# Nanobody recognition of a bacterial L-dopachrome isomerase

Target, bacterial L-dopachrome isomerase: MPYVHIQTNATVSEQARERLLAQASRIAAETIGKPESYVMVGLSQAAMRMGGKSGPAAFCDVRSIGGLGAKVNAALSEKLCGLLEETLAVPADRVFLTFTEVAADRWGWNRGTFG

Starting nanobody (both chains numbered sequentially): QVQLQESGGGLVQAGGSLRLSCTVSGRLEGGDVLGWFRQAAGKGREFVAAMDIGGDYTYHTDSVKGRFTISKDSAKNTMYLQMNSLKPEDTAVYYCAHLGPFGYVYSESYYSNWGQGTQVTVSS

Modelled complex:
Amino acid sequence: MPYVHIQTNATVSEQARERLLAQASRIAAETIGKPESYVMVGLSQAAMRMGGKSGPAAFCDVRSIGGLGAKVNAALSEKLCGLLEETLAVPADRVFLTFTEVAADRWGWNRGTFG
Amino acid sequence: QVQLQESGGGLVQAGGSLRLSCTVSGRLEGGDVLGWFRQAAGKGREFVAAMDIGGDYTYHTDSVKGRFTISKDSAKNTMYLQMNSLKPEDTAVYYCAHLGPFGYVYSESYYSNWGQGTQVTVSS
Repeated sequence: MPYVHIQTNATVSEQARERLLAQASRIAAETIGKPESYVMVGLSQAAMRMGGKSGPAAFCDVRSIGGLGAKVNAALSEKLCGLLEETLAVPADRVFLTFTEVAADRWGWNRGTFG
Repeated sequence: QVQLQESGGGLVQAGGSLRLSCTVSGRLEGGDVLGWFRQAAGKGREFVAAMDIGGDYTYHTDSVKGRFTISKDSAKNTMYLQMNSLKPEDTAVYYCAHLGPFGYVYSESYYSNWGQGTQVTVSS
């Protein structure tokens, strides 16, 4: 069960939003190796600075019930950075990502947990 | 309980094509995955391709991308593996298998229900 939350200060057109959400979902499912039916992606806009500077930036908070090993995380970083640059013109060196594994009993769904 | 039956294997010359079928008995839910694995003589079973039934998302190992296509026919409760541009290295017993929502798509150890297998032989 992956969740990817993308925050950015970049302008997001309607078309860029739809492409970003769809492609981030496919990236998460394929790269982590989880069924896409259980992938969620969220996008929010926020005021942001990085390195003390304004300008396009993004933060990706990636959570999953397992599957976030070093090789997977490196691949997620490469692919999500590429997607953000292509869709929003955010430079890869202005993207931070975090990867958090979550135990199944700490992931709620359908009035219960996956534990 | 899900039960799986493969068909469509056979002998084919290199460069040729085959279509494998996996017929499913029982109910599949959203987030269920059906996968194809193959086992060459003297080797372990390796991942080939898979489909998330609910989302129609497909997965392929790198060596078969562009050559193999996975699809489904929901009316017949059947998954297909279209294998094009076959190579002698594709020779193996092909198995279909079922993965529940917590498993990893690429790892055979997370698949629970397996078919009996169908032989594919690609001659040079």

All structures and binding outcomes here are computed predictions, with no measured affinity behind them.

## 1. D52T

Substituting D52T in the binder's CDR2 was predicted to impair binding severely. The aspartate had rested against target P35 and hydrogen-bonded to the backbone of E36 and S37 and to the S37 side chain. With threonine, the complex could not be placed reliably. A carboxylate is well suited to accepting bonds from a loop's backbone amides, and a neutral, branched side chain probably could not take over that role.

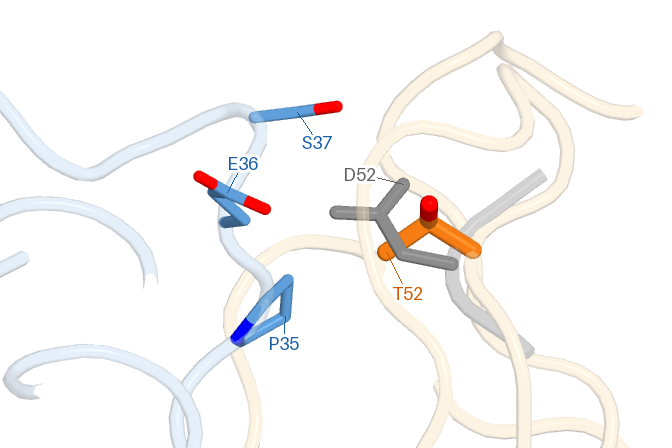
D52T laid onto the earlier design's pose near target P35, E36 and S37, with the old side chain gray, the new one orange and target residues blue. In every panel, a dashed line is a polar contact in that particular model; the text counts only contacts that most of the models share.

## 2. P101W

P101W, in CDR3, was computed to be unfavorable. The proline had lain against target Y38, whereas the tryptophan variant had no dependable binding geometry. The large indole may have crowded the site, or CDR3 may have missed the backbone restraint that proline supplies.

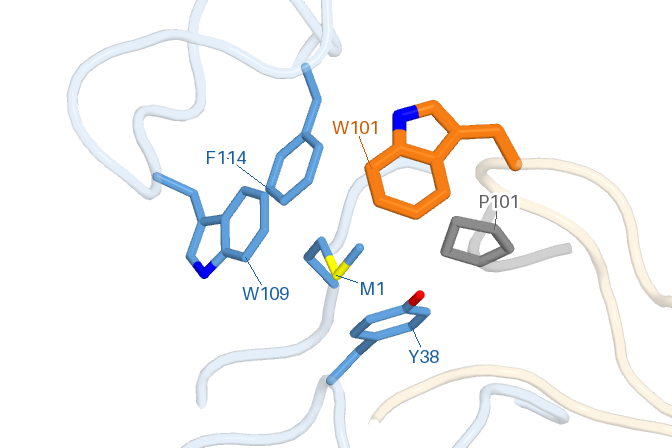
P101W with target M1, Y38, W109 and F114.

## 3. D52R

Predicted affinity decreased sharply with D52R, and the binder's position on the target became uncertain. Arginine replaced a compact hydrogen-bond acceptor with a long, positive donor. Although nearby target E36 is acidic, the aspartate had engaged its backbone, which arginine was probably ill equipped to do.

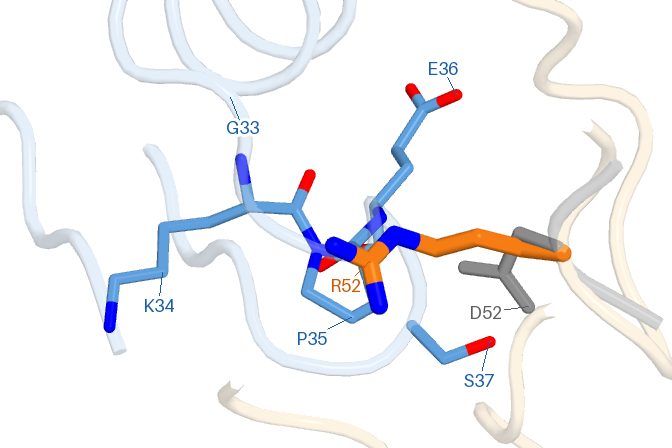
D52R laid onto the earlier design's pose, with target G33, K34, P35, E36 and S37.

## 4. Y57K

The CDR2 substitution Y57K was computed to be strongly unfavorable. The tyrosine had spread across target R26 and E30, both in a helix, and loop residue E36, while hydrogen-bonding to E30. Lysine might in principle pair with either glutamate, yet no credible complex emerged. A broad ring seemed to suit these long side chains better than a flexible cation.

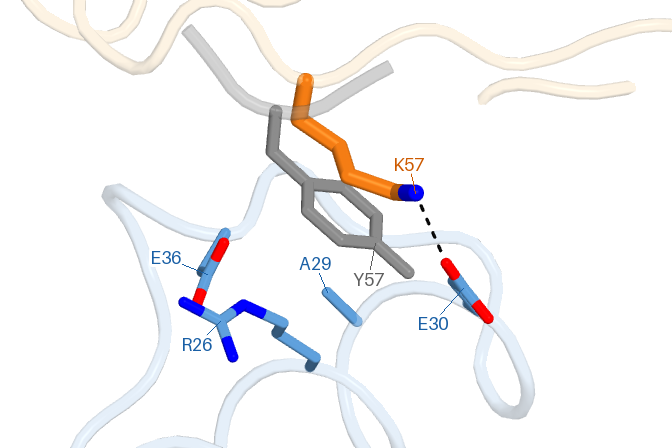
Y57K with target R26, A29, E30 and E36.

## 5. Y59F

Y59F, also in CDR2, caused a large decrease in predicted affinity. The tyrosine had leaned on target E30 and hydrogen-bonded to the backbone of K34 and E36. Phenylalanine kept the ring, but the variant could not be docked with confidence. Because only the hydroxyl had been removed, its bonds to the target loop appeared to be central to recognition.

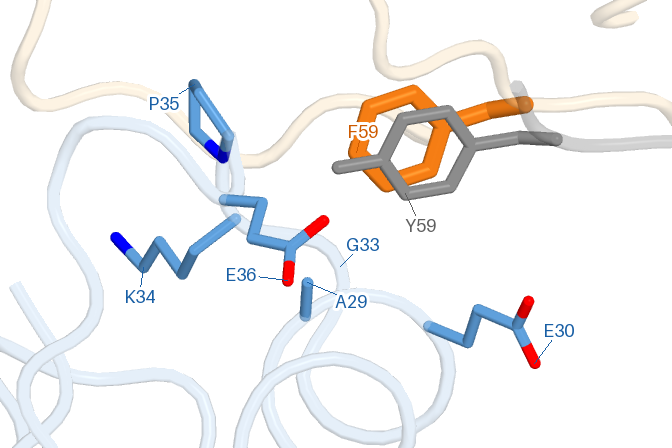
Y59F with target A29, E30, G33, K34, P35 and E36.

## 6. D52N

D52N was predicted to impair binding greatly. Asparagine is almost the same shape as aspartate, but it is uncharged and has a donor NH2 in place of an acceptor oxygen. No trustworthy arrangement of the complex remained, suggesting that the bonds to target E36 and S37 depended on the carboxylate itself.

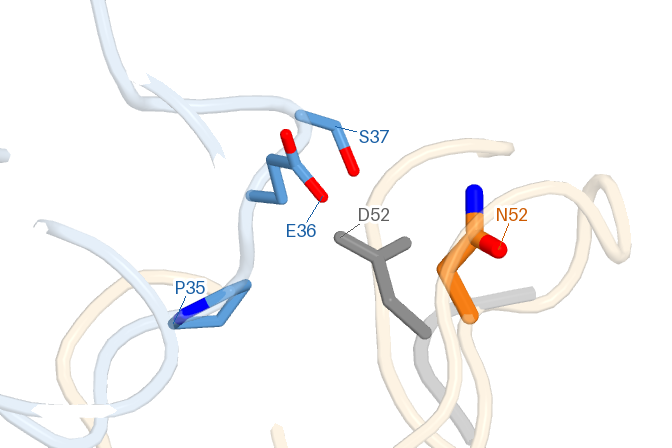
D52N with target P35, E36 and S37.

## 7. G54A

Predicted affinity was essentially unchanged by G54A in CDR2. Glycine and alanine alike only grazed target S37, and although binder D52 lost its contact with P35, there was no evident net cost. The added methyl seemed to be tolerated without finding a useful partner. The starting design remained the current lead.

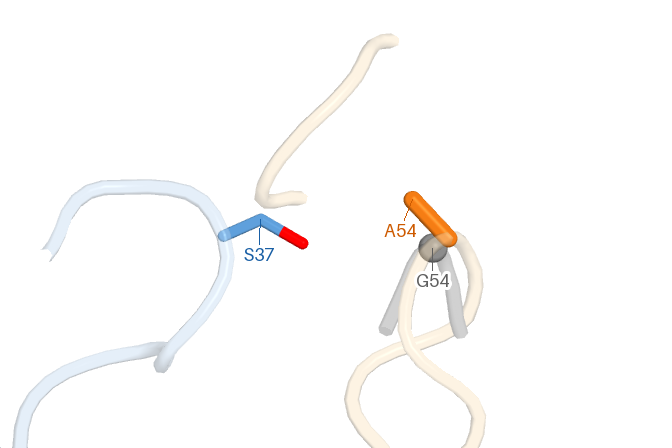
G54A beside target S37.

## 8. Y59V

Y59V was computed to be highly unfavorable. Valine offered neither the ring that had met target E30 nor the hydroxyl that had reached the K34 and E36 backbone, and the binding mode was left undefined. As with phenylalanine, hydrophobic character alone appeared insufficient.

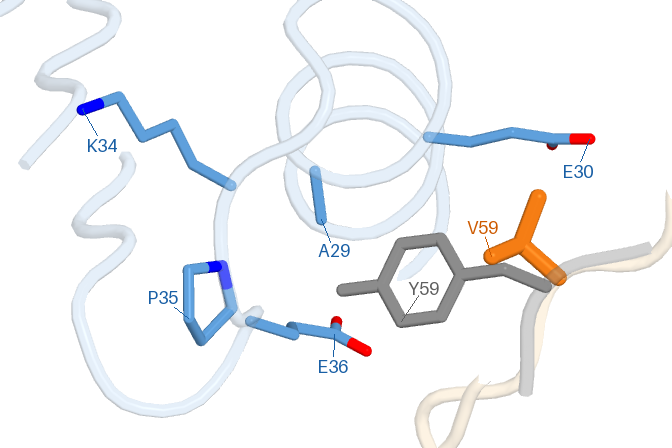
Y59V laid onto the earlier design's pose, with target A29, E30, K34, P35 and E36.

## 9. Y59G

With Y59G, predicted affinity fell steeply, and again no reliable complex was obtained. Glycine removed the whole side chain that had linked the target's helix at E30 to the following loop. Phenylalanine, valine and glycine differ widely in size but all lack the hydroxyl, making its loss the simplest shared explanation.

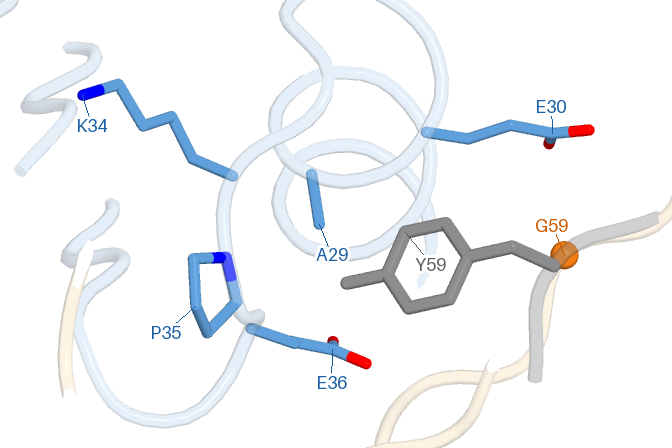
Y59G laid onto the earlier design's pose, with target A29, E30, K34, P35 and E36.

## 10. E29G

E29G, in the binder's CDR1, was predicted to improve binding. Neither the glutamate nor the glycine touched the target consistently, and binder P101 lost its contact with target Y38, so the contacts did not explain the gain. Greater loop freedom or the removal of a negative charge may have contributed. This variant became the current lead.

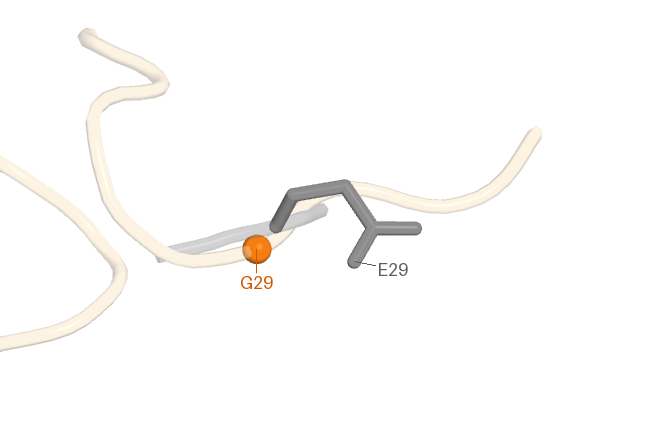
E29G, with no target residue close enough to be drawn.

## 11. F102L

Predicted affinity increased when F102L was introduced into CDR3 of the current lead. Phenylalanine had contacted target M1 and F114; leucine instead nestled against I65 and F114, preserving the backbone hydrogen bond to K34. Binder P101 also regained its contact with target Y38. The smaller, branched side chain may have fitted this hydrophobic patch better than a flat ring. The current lead now carried E29G + F102L.

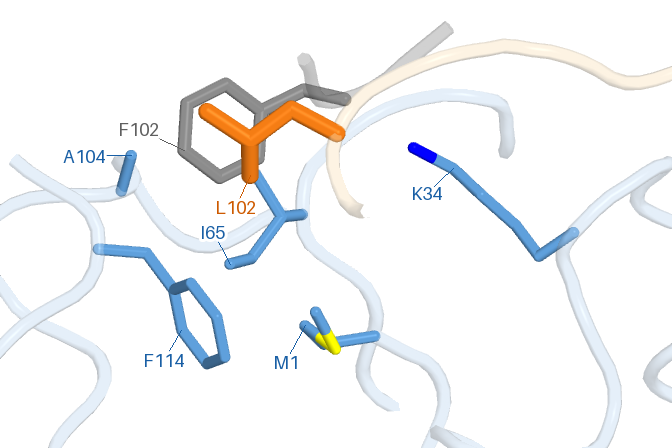
F102L with target M1, K34, I65, A104 and F114.

## 12. G31F

The CDR1 substitution G31F was predicted to impair binding markedly. The glycine had skimmed target P35, S37 and Y38, but with phenylalanine the binder's placement was unresolved. Those light contacts may have marked a close approach with no room for a ring, or the loop may have needed a backbone conformation peculiar to glycine.

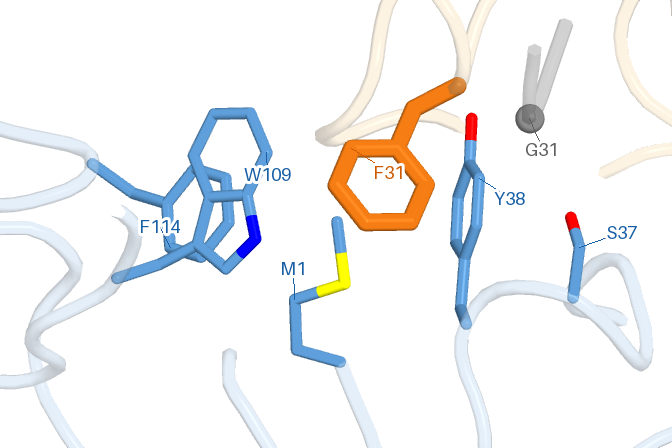
G31F with target M1, S37, Y38, W109 and F114.

## 13. G55T

G55T, in CDR2, was computed to be favorable. In the current lead, the glycine had made only glancing contact with target S37. Threonine sat against E36 and S37 and hydrogen-bonded to E36, while binder G30 gained a backbone hydrogen bond to target Y38. A short side chain with both a hydroxyl and a methyl seemed well matched to this polar loop. The current lead became E29G + F102L + G55T.

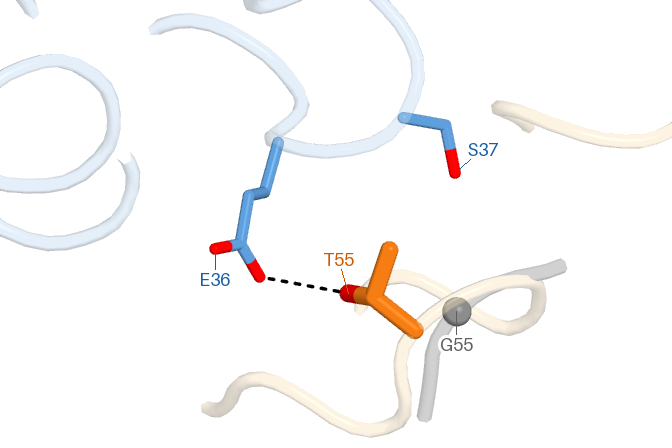
G55T with target E36 and S37.

## 14. D52N

Introduced this time into the current lead, D52N produced a large drop in predicted affinity. Asparagine kept a hydrogen bond to target S37 but lost the aspartate's bonds to the E36 and S37 backbone and its close fit against S37. The bond from binder G30 to target Y38 also disappeared. This supported the inference that the loop's backbone called for a carboxylate.

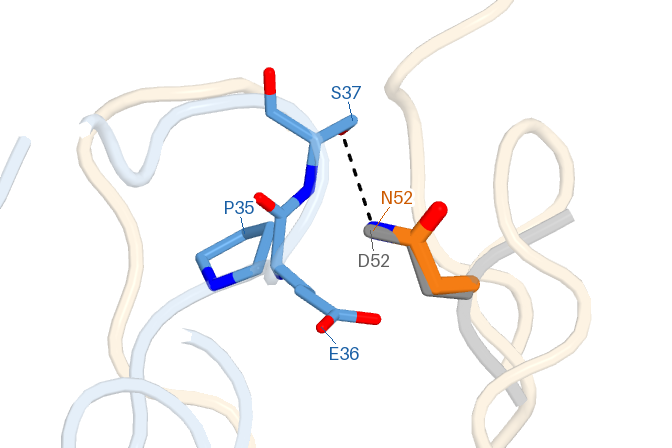
D52N with target P35, E36 and S37.

## 15. D52G

D52G was computed to be very unfavorable. Glycine made no persistent contact where aspartate had gripped target E36 and S37. Binder T55 also let go of E36, and G30 lost its bond to Y38. A hydrogen bond from binder Y57 to target E30 and a contact from V105 to P35 did not compensate. The aspartate therefore seemed to position its neighbors as well as making its own bonds.

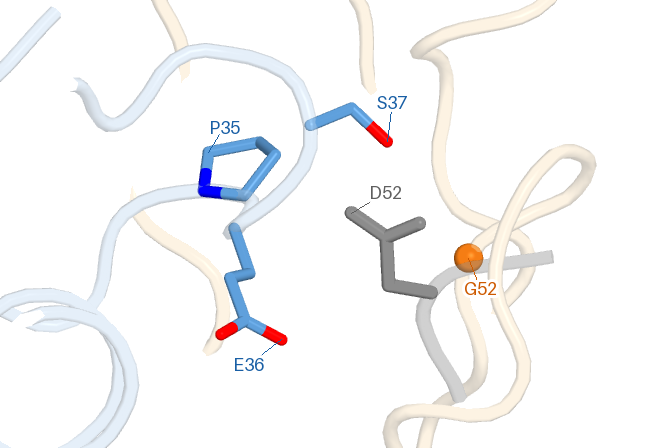
D52G with target P35, E36 and S37.

## 16. T55K

Predicted affinity decreased greatly with T55K. Lysine still touched target S37 but gave up threonine's hydrogen bond and contact with E36, forming no salt bridge in return. Binder D52 lost its close fit against S37, although Y57 gained a bond to target E30. The lysine was probably too long and mobile to use an acid so close at hand.

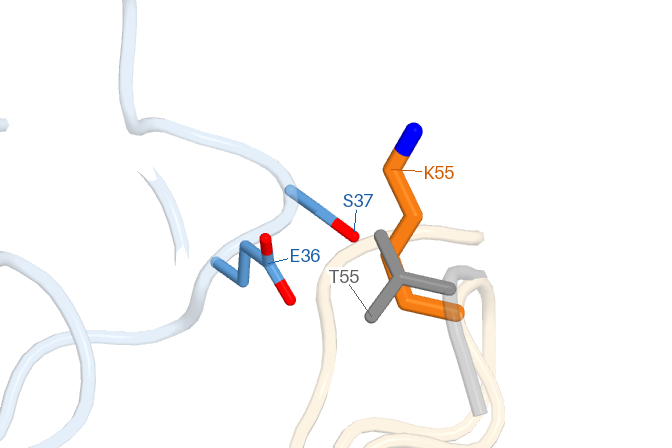
T55K with target E36 and S37.

## 17. Y57E

Y57E was predicted to impair binding heavily. In the current lead, the tyrosine had covered target R26, E30 and E36; with glutamate, no convincing bound arrangement was found. Repulsion from the target's glutamates may have outweighed any attraction to R26. Since lysine had also been strongly unfavorable here, loss of the aromatic surface was the likelier common cause.

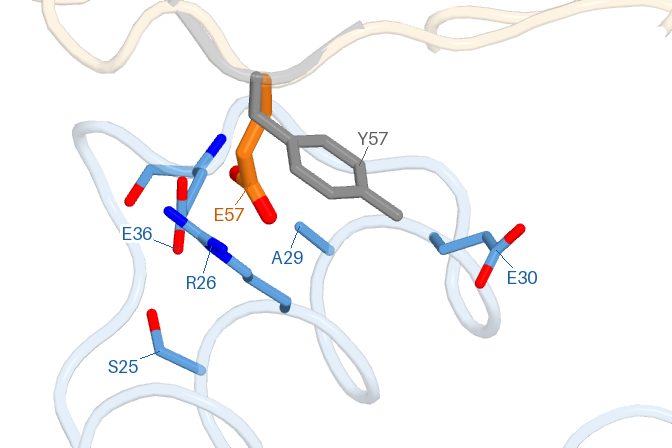
Y57E laid onto the earlier design's pose, with target S25, R26, A29, E30 and E36.

## 18. Y106K

Y106K, in CDR3, was computed to be unfavorable. The tyrosine had hydrogen-bonded to the backbone of target E30 and lain against G33; lysine exchanged these contacts for a salt bridge with E30. Binder Y57 gained a bond to E30, P101 reached F114 and V105 reached P35, while Y104 lost contact with G66. The ion pair, perhaps weakened by exposure to water, apparently did not repay the loss of the tyrosine's fit.

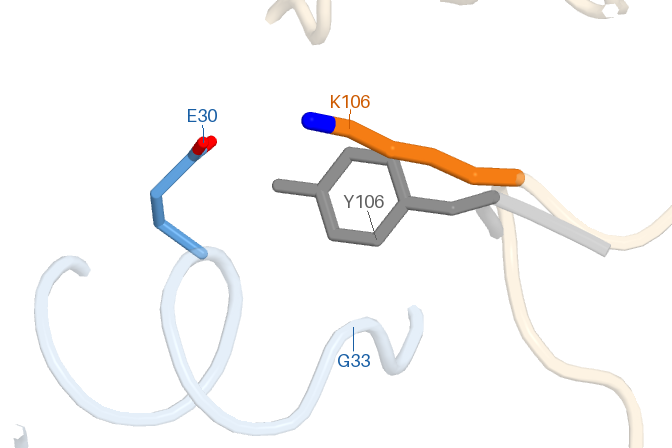
Y106K with target E30 and G33.

## The final design

The best design overall carried E29G + F102L + G55T. Its predicted binding was greatly improved over the start, and its interface was modelled with confidence.

Final nanobody: QVQLQESGGGLVQAGGSLRLSCTVSGRLGGGDVLGWFRQAAGKGREFVAAMDIGTDYTYHTDSVKGRFTISKDSAKNTMYLQMNSLKPEDTAVYYCAHLGPLGYVYSESYYSNWGQGTQVTVSS

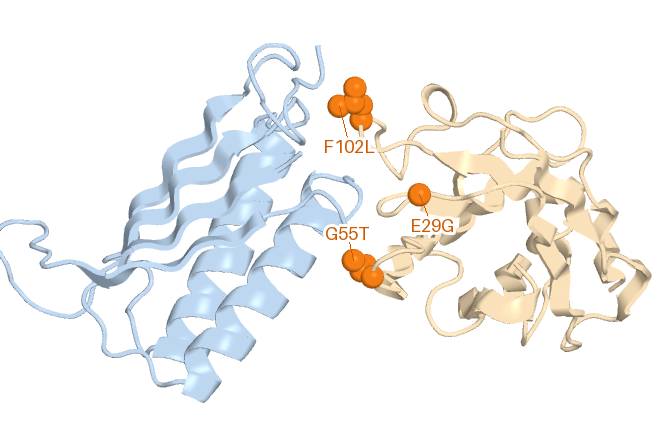
The final complex, with the target pale blue, the binder pale orange and side chains that differ from the start as orange spheres.

## What the target wants from a binder

The predictions favored a binder that satisfied the backbone of the target's G33–Y38 loop. Binder position 52 needed aspartate to engage E36 and S37, and position 59 needed tyrosine's hydroxyl to reach K34 and E36. Even the conservative asparagine and phenylalanine were costly. Beside them, position 55 did best with threonine, a short polar partner for E36.

Along the target helix, the predictions favored tyrosine at binder position 57, covering R26 and E30, and at 106, bonding to the E30 backbone. In CDR3, leucine at 102 suited target I65 and F114, and proline at 101, against M1 and Y38, was preferred to tryptophan. Binder V33, Y104 and V105 completed the interface against target P35, G66–G67 and G33–K34, respectively, but were never varied. In CDR1, glycine was preferred to glutamate at 29, for reasons the contacts left open.

The changes to avoid, by these predictions, were bulky rings at binder positions 31 and 101, loss of the carboxylate at 52 or the hydroxyl at 59, and charged replacements at 55, 57 and 106. Although the site displayed glutamates, the modelled target rewarded close fit and well-placed hydrogen bonds over added positive charge.